Biochemist: The target is prolyl-tRNA synthetase from Gammaproteobacteria: MPSQKLQAYLQQNEVKYTSIAHPLAYSAQHISHMCNVPEHQFAKAVIIKVKDKPAMVVMPANYELDFDKLKKSLHEATISLASETDFNRLFTDCELGAMPPFGNLYDIDVYVDKSLANNKEIVFNAGTHTEAIKIAYQDFVKLVKPKEAVAH

The starting minibinder is: MLRAFKSDYGYYYVEVDGEDLNDPEIKKLIFAFMKNPELKELYKEAIELVEKYQGKDQKEFLKAFKKLREKYGV

Predicted starting complex, target first:
Amino acid sequence: MPSQKLQAYLQQNEVKYTSIAHPLAYSAQHISHMCNVPEHQFAKAVIIKVKDKPAMVVMPANYELDFDKLKKSLHEATISLASETDFNRLFTDCELGAMPPFGNLYDIDVYVDKSLANNKEIVFNAGTHTEAIKIAYQDFVKLVKPKEAVAH
Amino acid sequence: MLRAFKSDYGYYYVEVDGEDLNDPEIKKLIFAFMKNPELKELYKEAIELVEKYQGKDQKEFLKAFKKLREKYGV
Repeated sequence: MPSQKLQAYLQQNEVKYTSIAHPLAYSAQHISHMCNVPEHQFAKAVIIKVKDKPAMVVMPANYELDFDKLKKSLHEATISLASETDFNRLFTDCELGAMPPFGNLYDIDVYVDKSLANNKEIVFNAGTHTEAIKIAYQDFVKLVKPKEAVAH
Repeated sequence: MLRAFKSDYGYYYVEVDGEDLNDPEIKKLIFAFMKNPELKELYKEAIELVEKYQGKDQKEFLKAFKKLREKYGV
């Protein structure tokens, strides 16, 4: 089932969404293949630190985060990958590594790779390693209000 | 609405509209799919059942699916 915070947020805002139940898998690329989702349409969440504060980068599954490009895009030199101990207490209703791209529900800033806007719909992990959610990209932007970035 | 699929890579997955996700019978269906990945005949029959009831009364689909779950003991 989706994370309790995410499900409540989508329902309160009357968002049309599709839940996708799939076999257990841990990587966004593997899940995208399991569900016949193009890798560029699968939005993965990468937890980073910006000036030692947790933040989230939302980007297509088929790319790795490019920290040099991200630093240039945000005009910020102090960016690194967060460790598990940096964020494991933030996402209490999610399995580790299955966080949805809704960092606003957990009081962290969200940066979205601008290439995701090329998709009418996006798919992402919904709090477990067996469930994803599909929504319109416009609904994601409306609900999360992420800052655009270049992450790859 | 609930739909069942076989991906181009041979995996089975299920899509459910968010408004239906709280239905107890749909939750049982999702659980049966996720806990029994080796039951390929269950998935094949479930896909056929979804196709048969596409665009029709969801209550009749859920009744038929309940019988399918009972057939496989799930």

Structural biologist: Every structure and effect on binding here is computed, so treat each as a presumably reasonable guess rather than a measurement.

Biochemist: The binder's Met34, in its first helix, rests against the target's Ala21 and His22. Does proline in its place compromise predicted binding?

Structural biologist: Yes, severely. No reliable bound arrangement emerges. Proline lacks a backbone NH, so it probably disturbs the helix as well as removing methionine's packing.

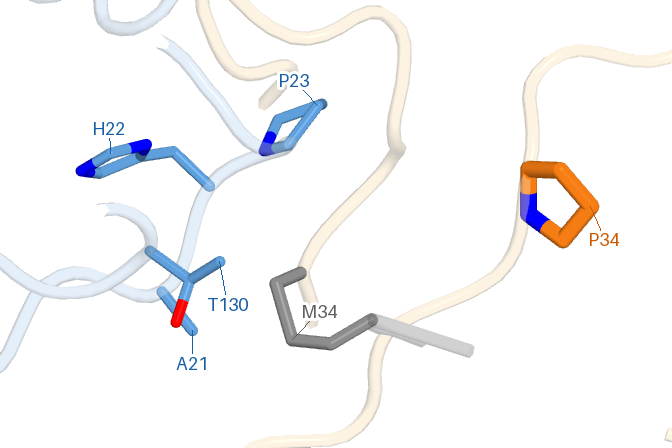
Proline in place of Met34, overlaid on the earlier pose near target Ala21 and His22, with the old side chain gray, the new orange and target residues blue. Throughout, dashed lines are the polar contacts of just the one model drawn; the discussion ignores those that don't recur across predictions.

Biochemist: Take histidine in place of that Met34, plus phenylalanine in place of Asp17, which grazes target Tyr17 and Thr18. Does this mutant sacrifice binding strength?

Structural biologist: Yes, a great deal of predicted strength is lost, and the binder has no convincing placement. Polar histidine may replace methionine poorly, but either mutation could be responsible.

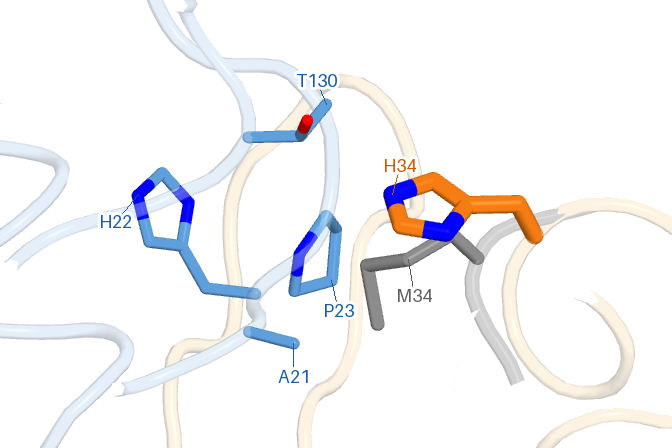
Histidine in place of Met34, overlaid on the earlier pose near target Ala21 and His22.

Biochemist: Binder loop residue Leu21 nestles against target Met1, Pro2 and Ser19. Sort proline in its place: stronger binder, weaker binder or no change.

Structural biologist: A far weaker binder, as modelled, with no dependable pose. Proline may force the loop into an unsuitable shape.

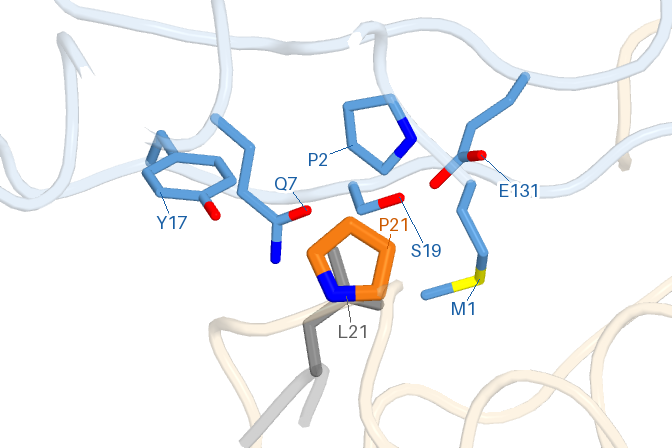
Proline in place of Leu21, overlaid on the earlier pose near target Met1, Pro2 and Ser19.

Biochemist: Indicate whether histidine in place of Tyr9, a loop residue lying against target His33, raises, lowers or preserves binding.

Structural biologist: It roughly preserves predicted binding. Histidine still meets target His33, suggesting that either ring serves. The starting design remains the running best.

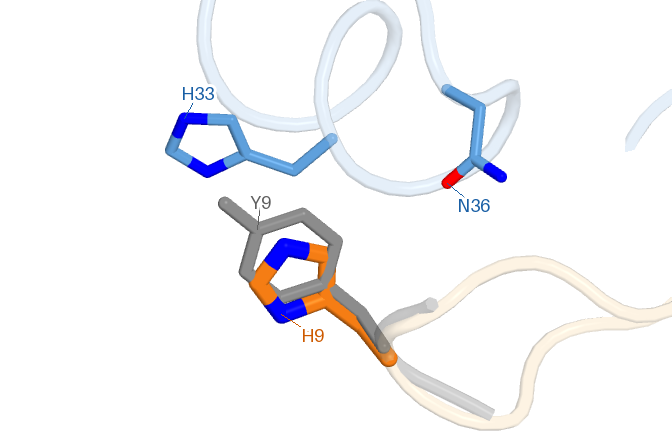
Histidine in place of Tyr9, beside target His33 and Asn36.

Biochemist: Binder Ser7 touches the target's Met34 and hydrogen-bonds to its backbone, while binder Asp8 touches and hydrogen-bonds to target Asn36. Does leucine in place of Ser7, with glutamate in place of Asp8, compromise binding?

Structural biologist: Yes, the predicted loss is large, and the binder's position becomes uncertain. Leucine cannot supply serine's hydroxyl and both side chains grow, so lost bonding or crowding is plausible.

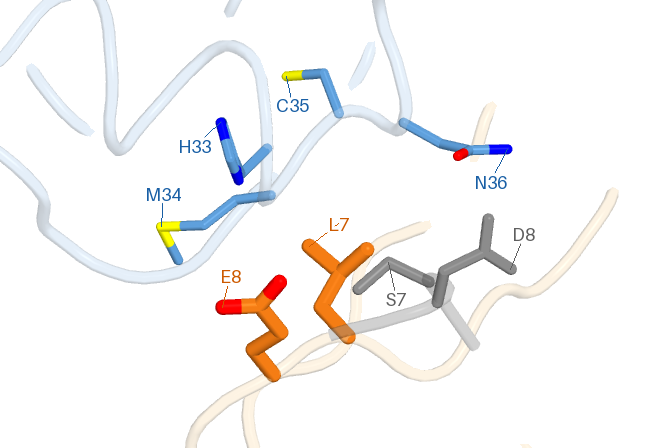
Leucine and glutamate in place of Ser7 and Asp8, near target Met34 and Asn36.

Biochemist: Next come isoleucine in place of Val14, whose backbone pairs with target Ala21, and methionine in place of Leu21, which contacts target Met1, Pro2 and Ser19. Do they sacrifice strength?

Structural biologist: No, predicted strength improves, making this the running best. Binder Ile14 keeps the backbone pairing, Met21 lies against target Tyr17 and Ser19, and binder Asn22 gains a hydrogen bond to target Gln11. Binder Glu15 loses its contact with target Ile20 and its salt bridge to target Lys134. Flexible methionine may seat the loop better, though I can't separate the two mutations.

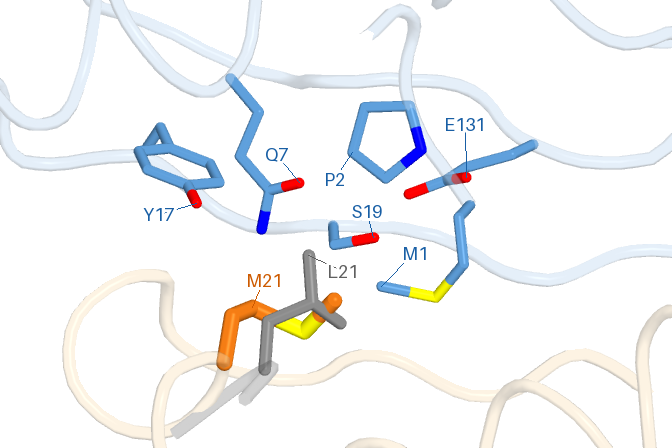
Methionine in place of Leu21, near target Met1, Pro2, Tyr17 and Ser19.

Biochemist: Leu42, in the binder's second helix, has no lasting target contact. With methionine in its place, is the binder stronger, weaker or unchanged?

Structural biologist: Essentially unchanged in the prediction, so leucine stays. Binder Glu15 regains its salt bridge to target Lys134 and binder Met21 leaves target Tyr17, apparently with little net effect.

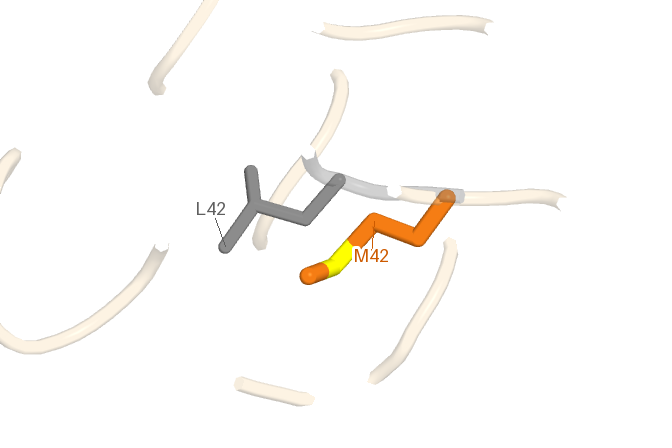
Methionine in place of Leu42, with no target residue close enough to draw.

Biochemist: Binder Asp8 leans on target Asn36 and hydrogen-bonds to it through its own backbone. Does glutamate alone in its place raise, lower or preserve binding?

Structural biologist: It preserves modelled binding and isn't carried forward. The packing persists without the hydrogen bond. That points toward Leu7 in the earlier failed pair, although the background has since changed.

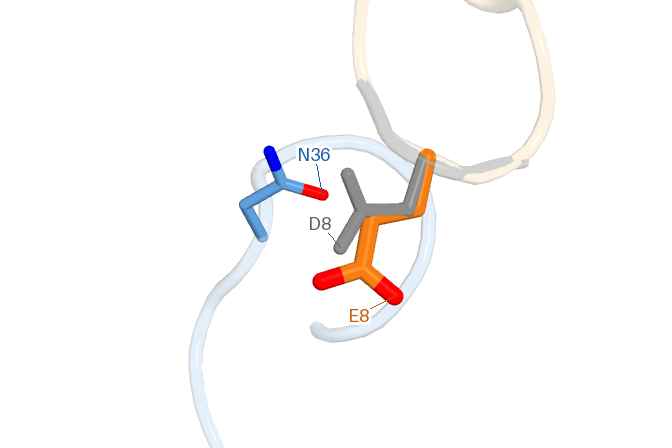
Glutamate in place of Asp8, beside target Asn36.

Biochemist: Binder Glu15 contacts target Thr18, and binder Gly18 pairs backbones with target Tyr17. Do leucine in place of Glu15 and tyrosine in place of Gly18 compromise binding relative to the running best?

Structural biologist: Yes, predicted binding falls sharply, leaving no trustworthy complex. Losing a charge or putting a bulky ring at a loop glycine could upset the paired strand, but neither is isolated.

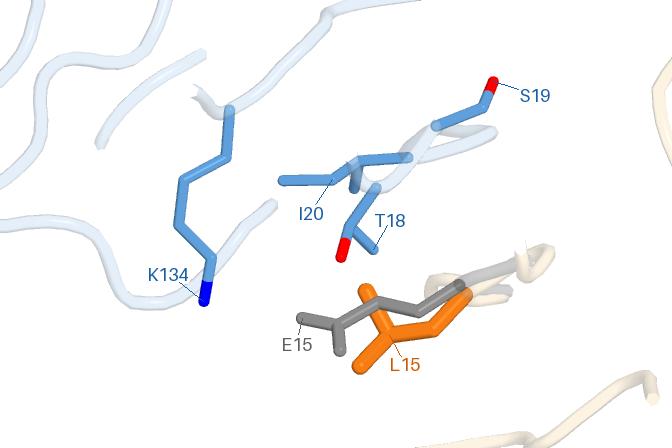
Leucine in place of Glu15, near target Thr18, Ile20 and Lys134.

Biochemist: Now combine glutamate in place of Asp8, against target Asn36, with phenylalanine in place of Tyr12, which just brushes target Pro23. Is strength sacrificed?

Structural biologist: No, computed strength is preserved, and the running best stands. Glu8 keeps the backbone bond to target Asn36, and Phe12 skims target His22 and Pro23, so the tyrosine hydroxyl seems dispensable. Binder Met34 reaches target Pro23 and binder Lys35 forms a salt bridge with target Glu95, without evident benefit.

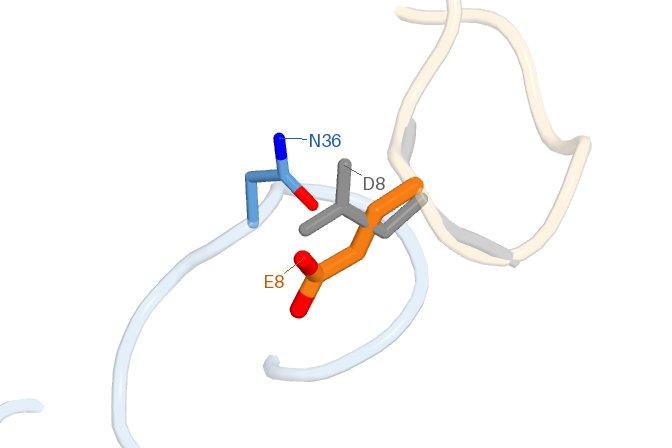
Glutamate in place of Asp8, next to target Asn36.

Biochemist: Ala4, on the binder's first strand, makes no consistent target contact. Where does isoleucine in its place belong: stronger, weaker or no change?

Structural biologist: Stronger, by prediction, and it becomes the running best. Ile4 makes no consistent contact either. Binder Met21 trades target Tyr17 for Pro2, binder Asn22 bonds to target Gln7, and binder Pro37 meets target Pro23. Isoleucine favors strands, so it may steady the sheet that presents the interface.

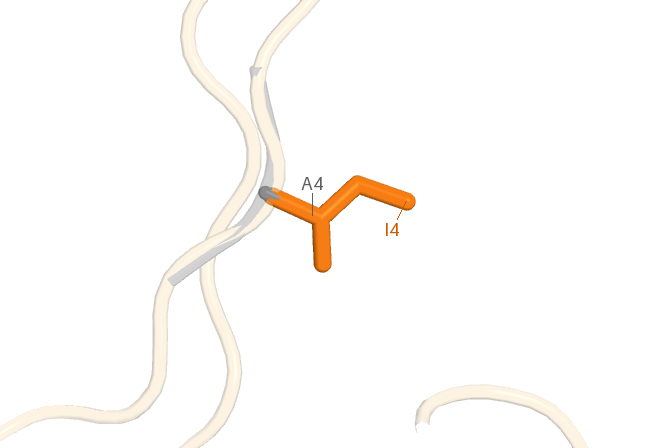
Isoleucine in place of Ala4, with no target residue near enough to show.

Biochemist: Val50, in the binder's second helix, also lacks a stable target contact. Does serine in its place raise, lower or preserve binding?

Structural biologist: It raises predicted binding and is carried forward. Ser50 stays off the interface. Binder Ser7 and Tyr13 lose hydrogen bonds to the backbones of target Met34 and Cys35, and binder Pro37 leaves target Pro23. The contacts don't explain this gain.

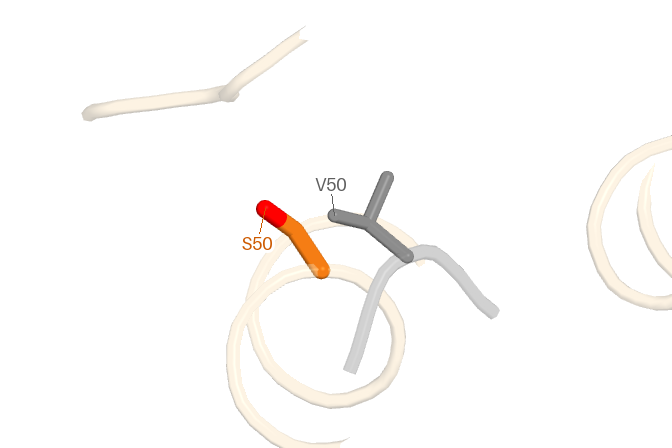
Serine in place of Val50, with no target residue within drawing range.

Biochemist: Consider lysine in place of Glu15, which touches target Thr18, with proline in place of binder Met34, which touches target Ala21 and His22. Is binding compromised?

Structural biologist: Yes, heavily in the prediction, with no credible docked arrangement. This proline was damaging alone and probably suffices. Lysine might also repel target Lys134, but that is unresolved.

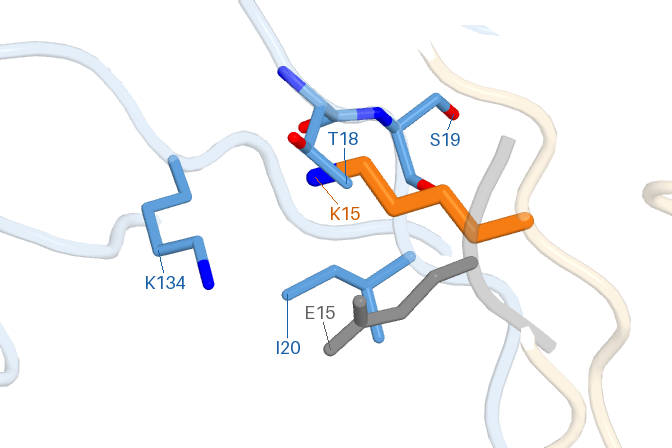
Lysine in place of Glu15, overlaid on the earlier pose near target Thr18 and Lys134.

Biochemist: Binder Met21 now rests on target Ser19. Does valine in its place sacrifice strength?

Structural biologist: No, expected strength holds, and methionine stays. Valine contacts target Tyr17 instead, binder Glu15 recovers its salt bridge to target Lys134, and binder Lys27 leaves target Met1. The position seems to accept several hydrophobic shapes, though not proline's constraint.

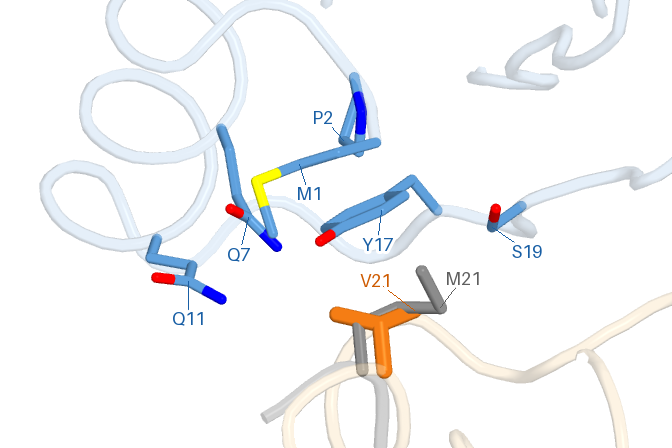
Valine in place of Met21, near target Met1, Tyr17 and Ser19.

Biochemist: Binder Tyr13 lies across target Ile20, His22 and Cys35. Classify isoleucine in its place, plus glutamate in place of Asp8 beside target Asn36: stronger, weaker or no change?

Structural biologist: Weaker, as predicted. Ile13 contacts target His22, Met34 and Cys35, and Glu8 keeps its backbone bond. Binder Ser7 regains its bond to target Met34 and binder Glu15 reaches target Ile20, but binder Tyr11 and Asn22 lose bonds to target His30 and Gln7. Since Glu8 alone was tolerated, I suspect the missing aromatic ring.

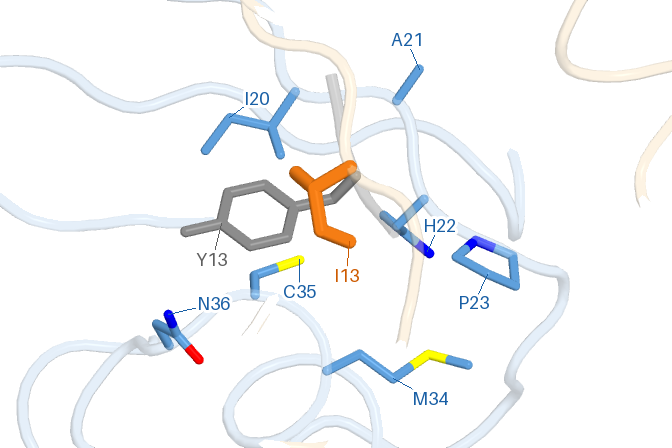
Isoleucine in place of Tyr13, near target Ile20, His22, Met34 and Cys35.

Biochemist: Binder Leu42 still has no regular target contact. On this running best, does methionine in its place raise, lower or preserve binding?

Structural biologist: It again preserves predicted binding and isn't adopted. Met42 remains off the interface, while binder Met34 picks up target Pro23. The similarly sized hydrophobic side chains seem interchangeable here.

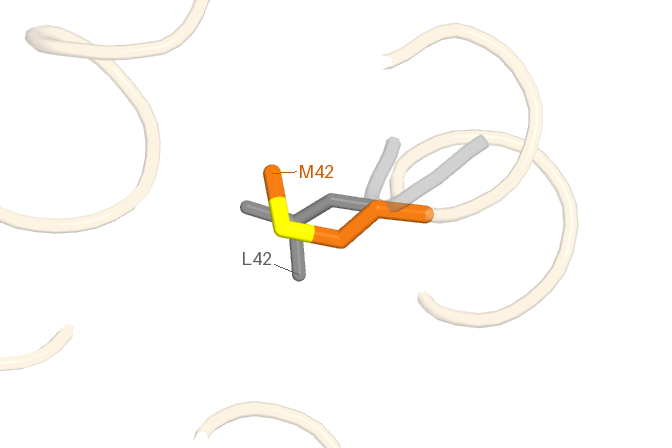
Methionine in place of Leu42, with no target residue close enough to appear.

Biochemist: Lys6, on the binder's first strand, only grazes target Asn36. Does isoleucine in its place compromise binding?

Structural biologist: Yes, modelled binding drops. Isoleucine grazes the same residue, and binder Ser7 gains contact with target Met34, so the contacts offer no clear reason. A preference for strands is apparently not enough.

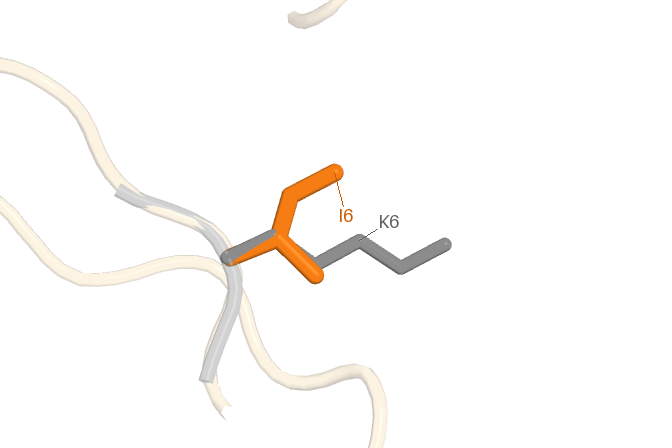
Isoleucine in place of Lys6, with no target residue near enough to draw.

Biochemist: Val16, on the binder's second strand, pairs backbones with target Ser19. Does serine in its place sacrifice strength?

Structural biologist: Yes, predicted strength is sacrificed. The pairing survives, and binder Ser7 and Met34 gain contacts with target Met34 and Pro23, respectively, but binder Asn22 loses its bond to target Gln7. Valine's branched, nonpolar side chain probably supports the strand better.

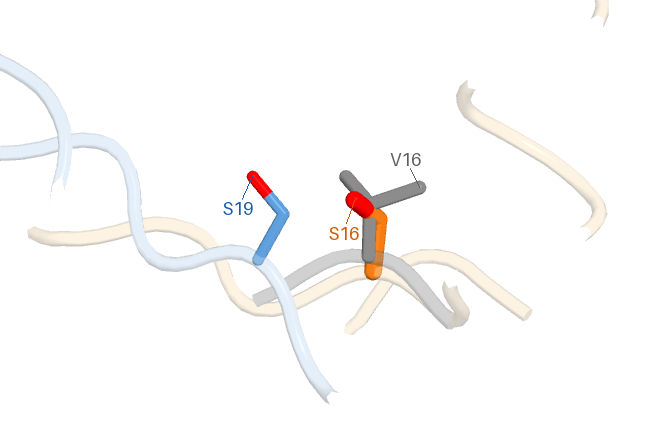
Serine in place of Val16, beside target Ser19.

Biochemist: Binder Gly18 pairs with target Tyr17's backbone, and binder Asn22 hydrogen-bonds to target Gln7 and Gln11. Sort valine in place of Gly18 with serine in place of Asn22: stronger, weaker or no change.

Structural biologist: A weaker binder is predicted. Val18 keeps the pairing and touches target Lys16 and Tyr17, and binder Asp17 bonds to target Thr18. However, Ser22 holds no lasting contact, and binder Lys27 leaves target Met1. Serine may be too short to reach the glutamines, or valine may strain the loop.

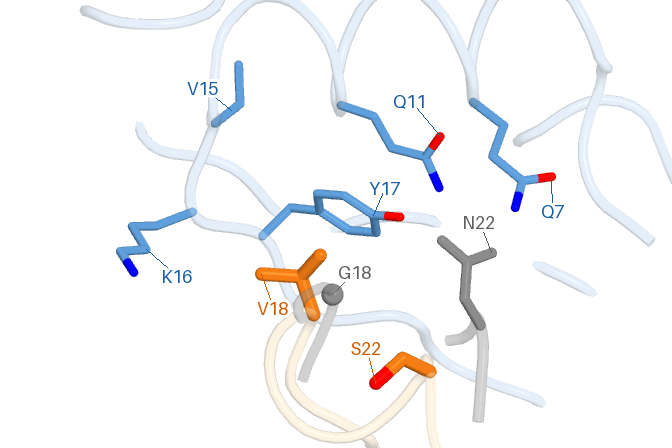
Valine and serine in place of Gly18 and Asn22, near target Gln7, Gln11, Lys16 and Tyr17.

Biochemist: Which design comes out best overall?

Structural biologist: The one with isoleucine in place of both Ala4 and Val14, methionine in place of Leu21 and serine in place of Val50. Its interface is confidently modelled, and its predicted binding is far better than the starting design's: MLRIFKSDYGYYYIEVDGEDMNDPEIKKLIFAFMKNPELKELYKEAIELSEKYQGKDQKEFLKAFKKLREKYGV

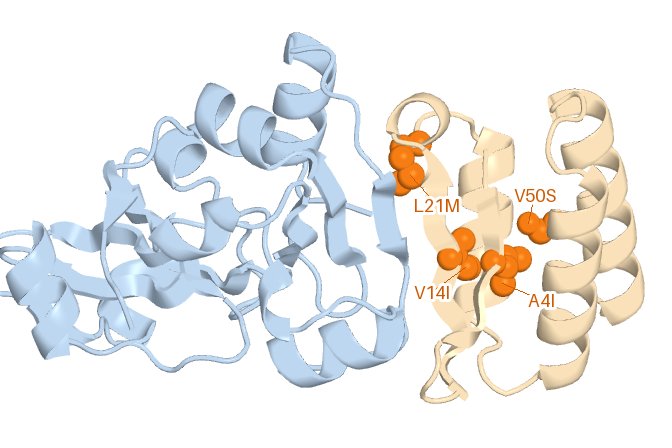
The final complex, with the target pale blue, the binder pale orange and side chains that differ from the start as orange spheres.

Biochemist: What does this target want from a binder?

Structural biologist: The predictions favor a strand and adjoining loop whose backbone at Ile14, Val16 and Gly18 pairs with target Ala21, Ser19 and Tyr17, with branched hydrophobic side chains at the first two. They also favor rings alongside: binder Tyr13 across target Ile20, His22 and Cys35, binder Tyr11 at target His30 and Met34, and tyrosine or histidine at binder position 9 against target His33.

Around these, the favored binder has Met34 against target Ala21 and His22, methionine or valine at position 21, Asn22 reaching target Gln7 and Gln11, and either acidic residue at position 8 beside target Asn36. Binder Ile4 and Ser50 improve predicted binding from outside the interface.

They disfavor proline at binder positions 21 and 34, serine at 16 and isoleucine at 6. Enlarging binder Ser7 or Gly18, shortening Asn22 and replacing Tyr13 or Glu15 also look risky, though that evidence comes only from paired mutations.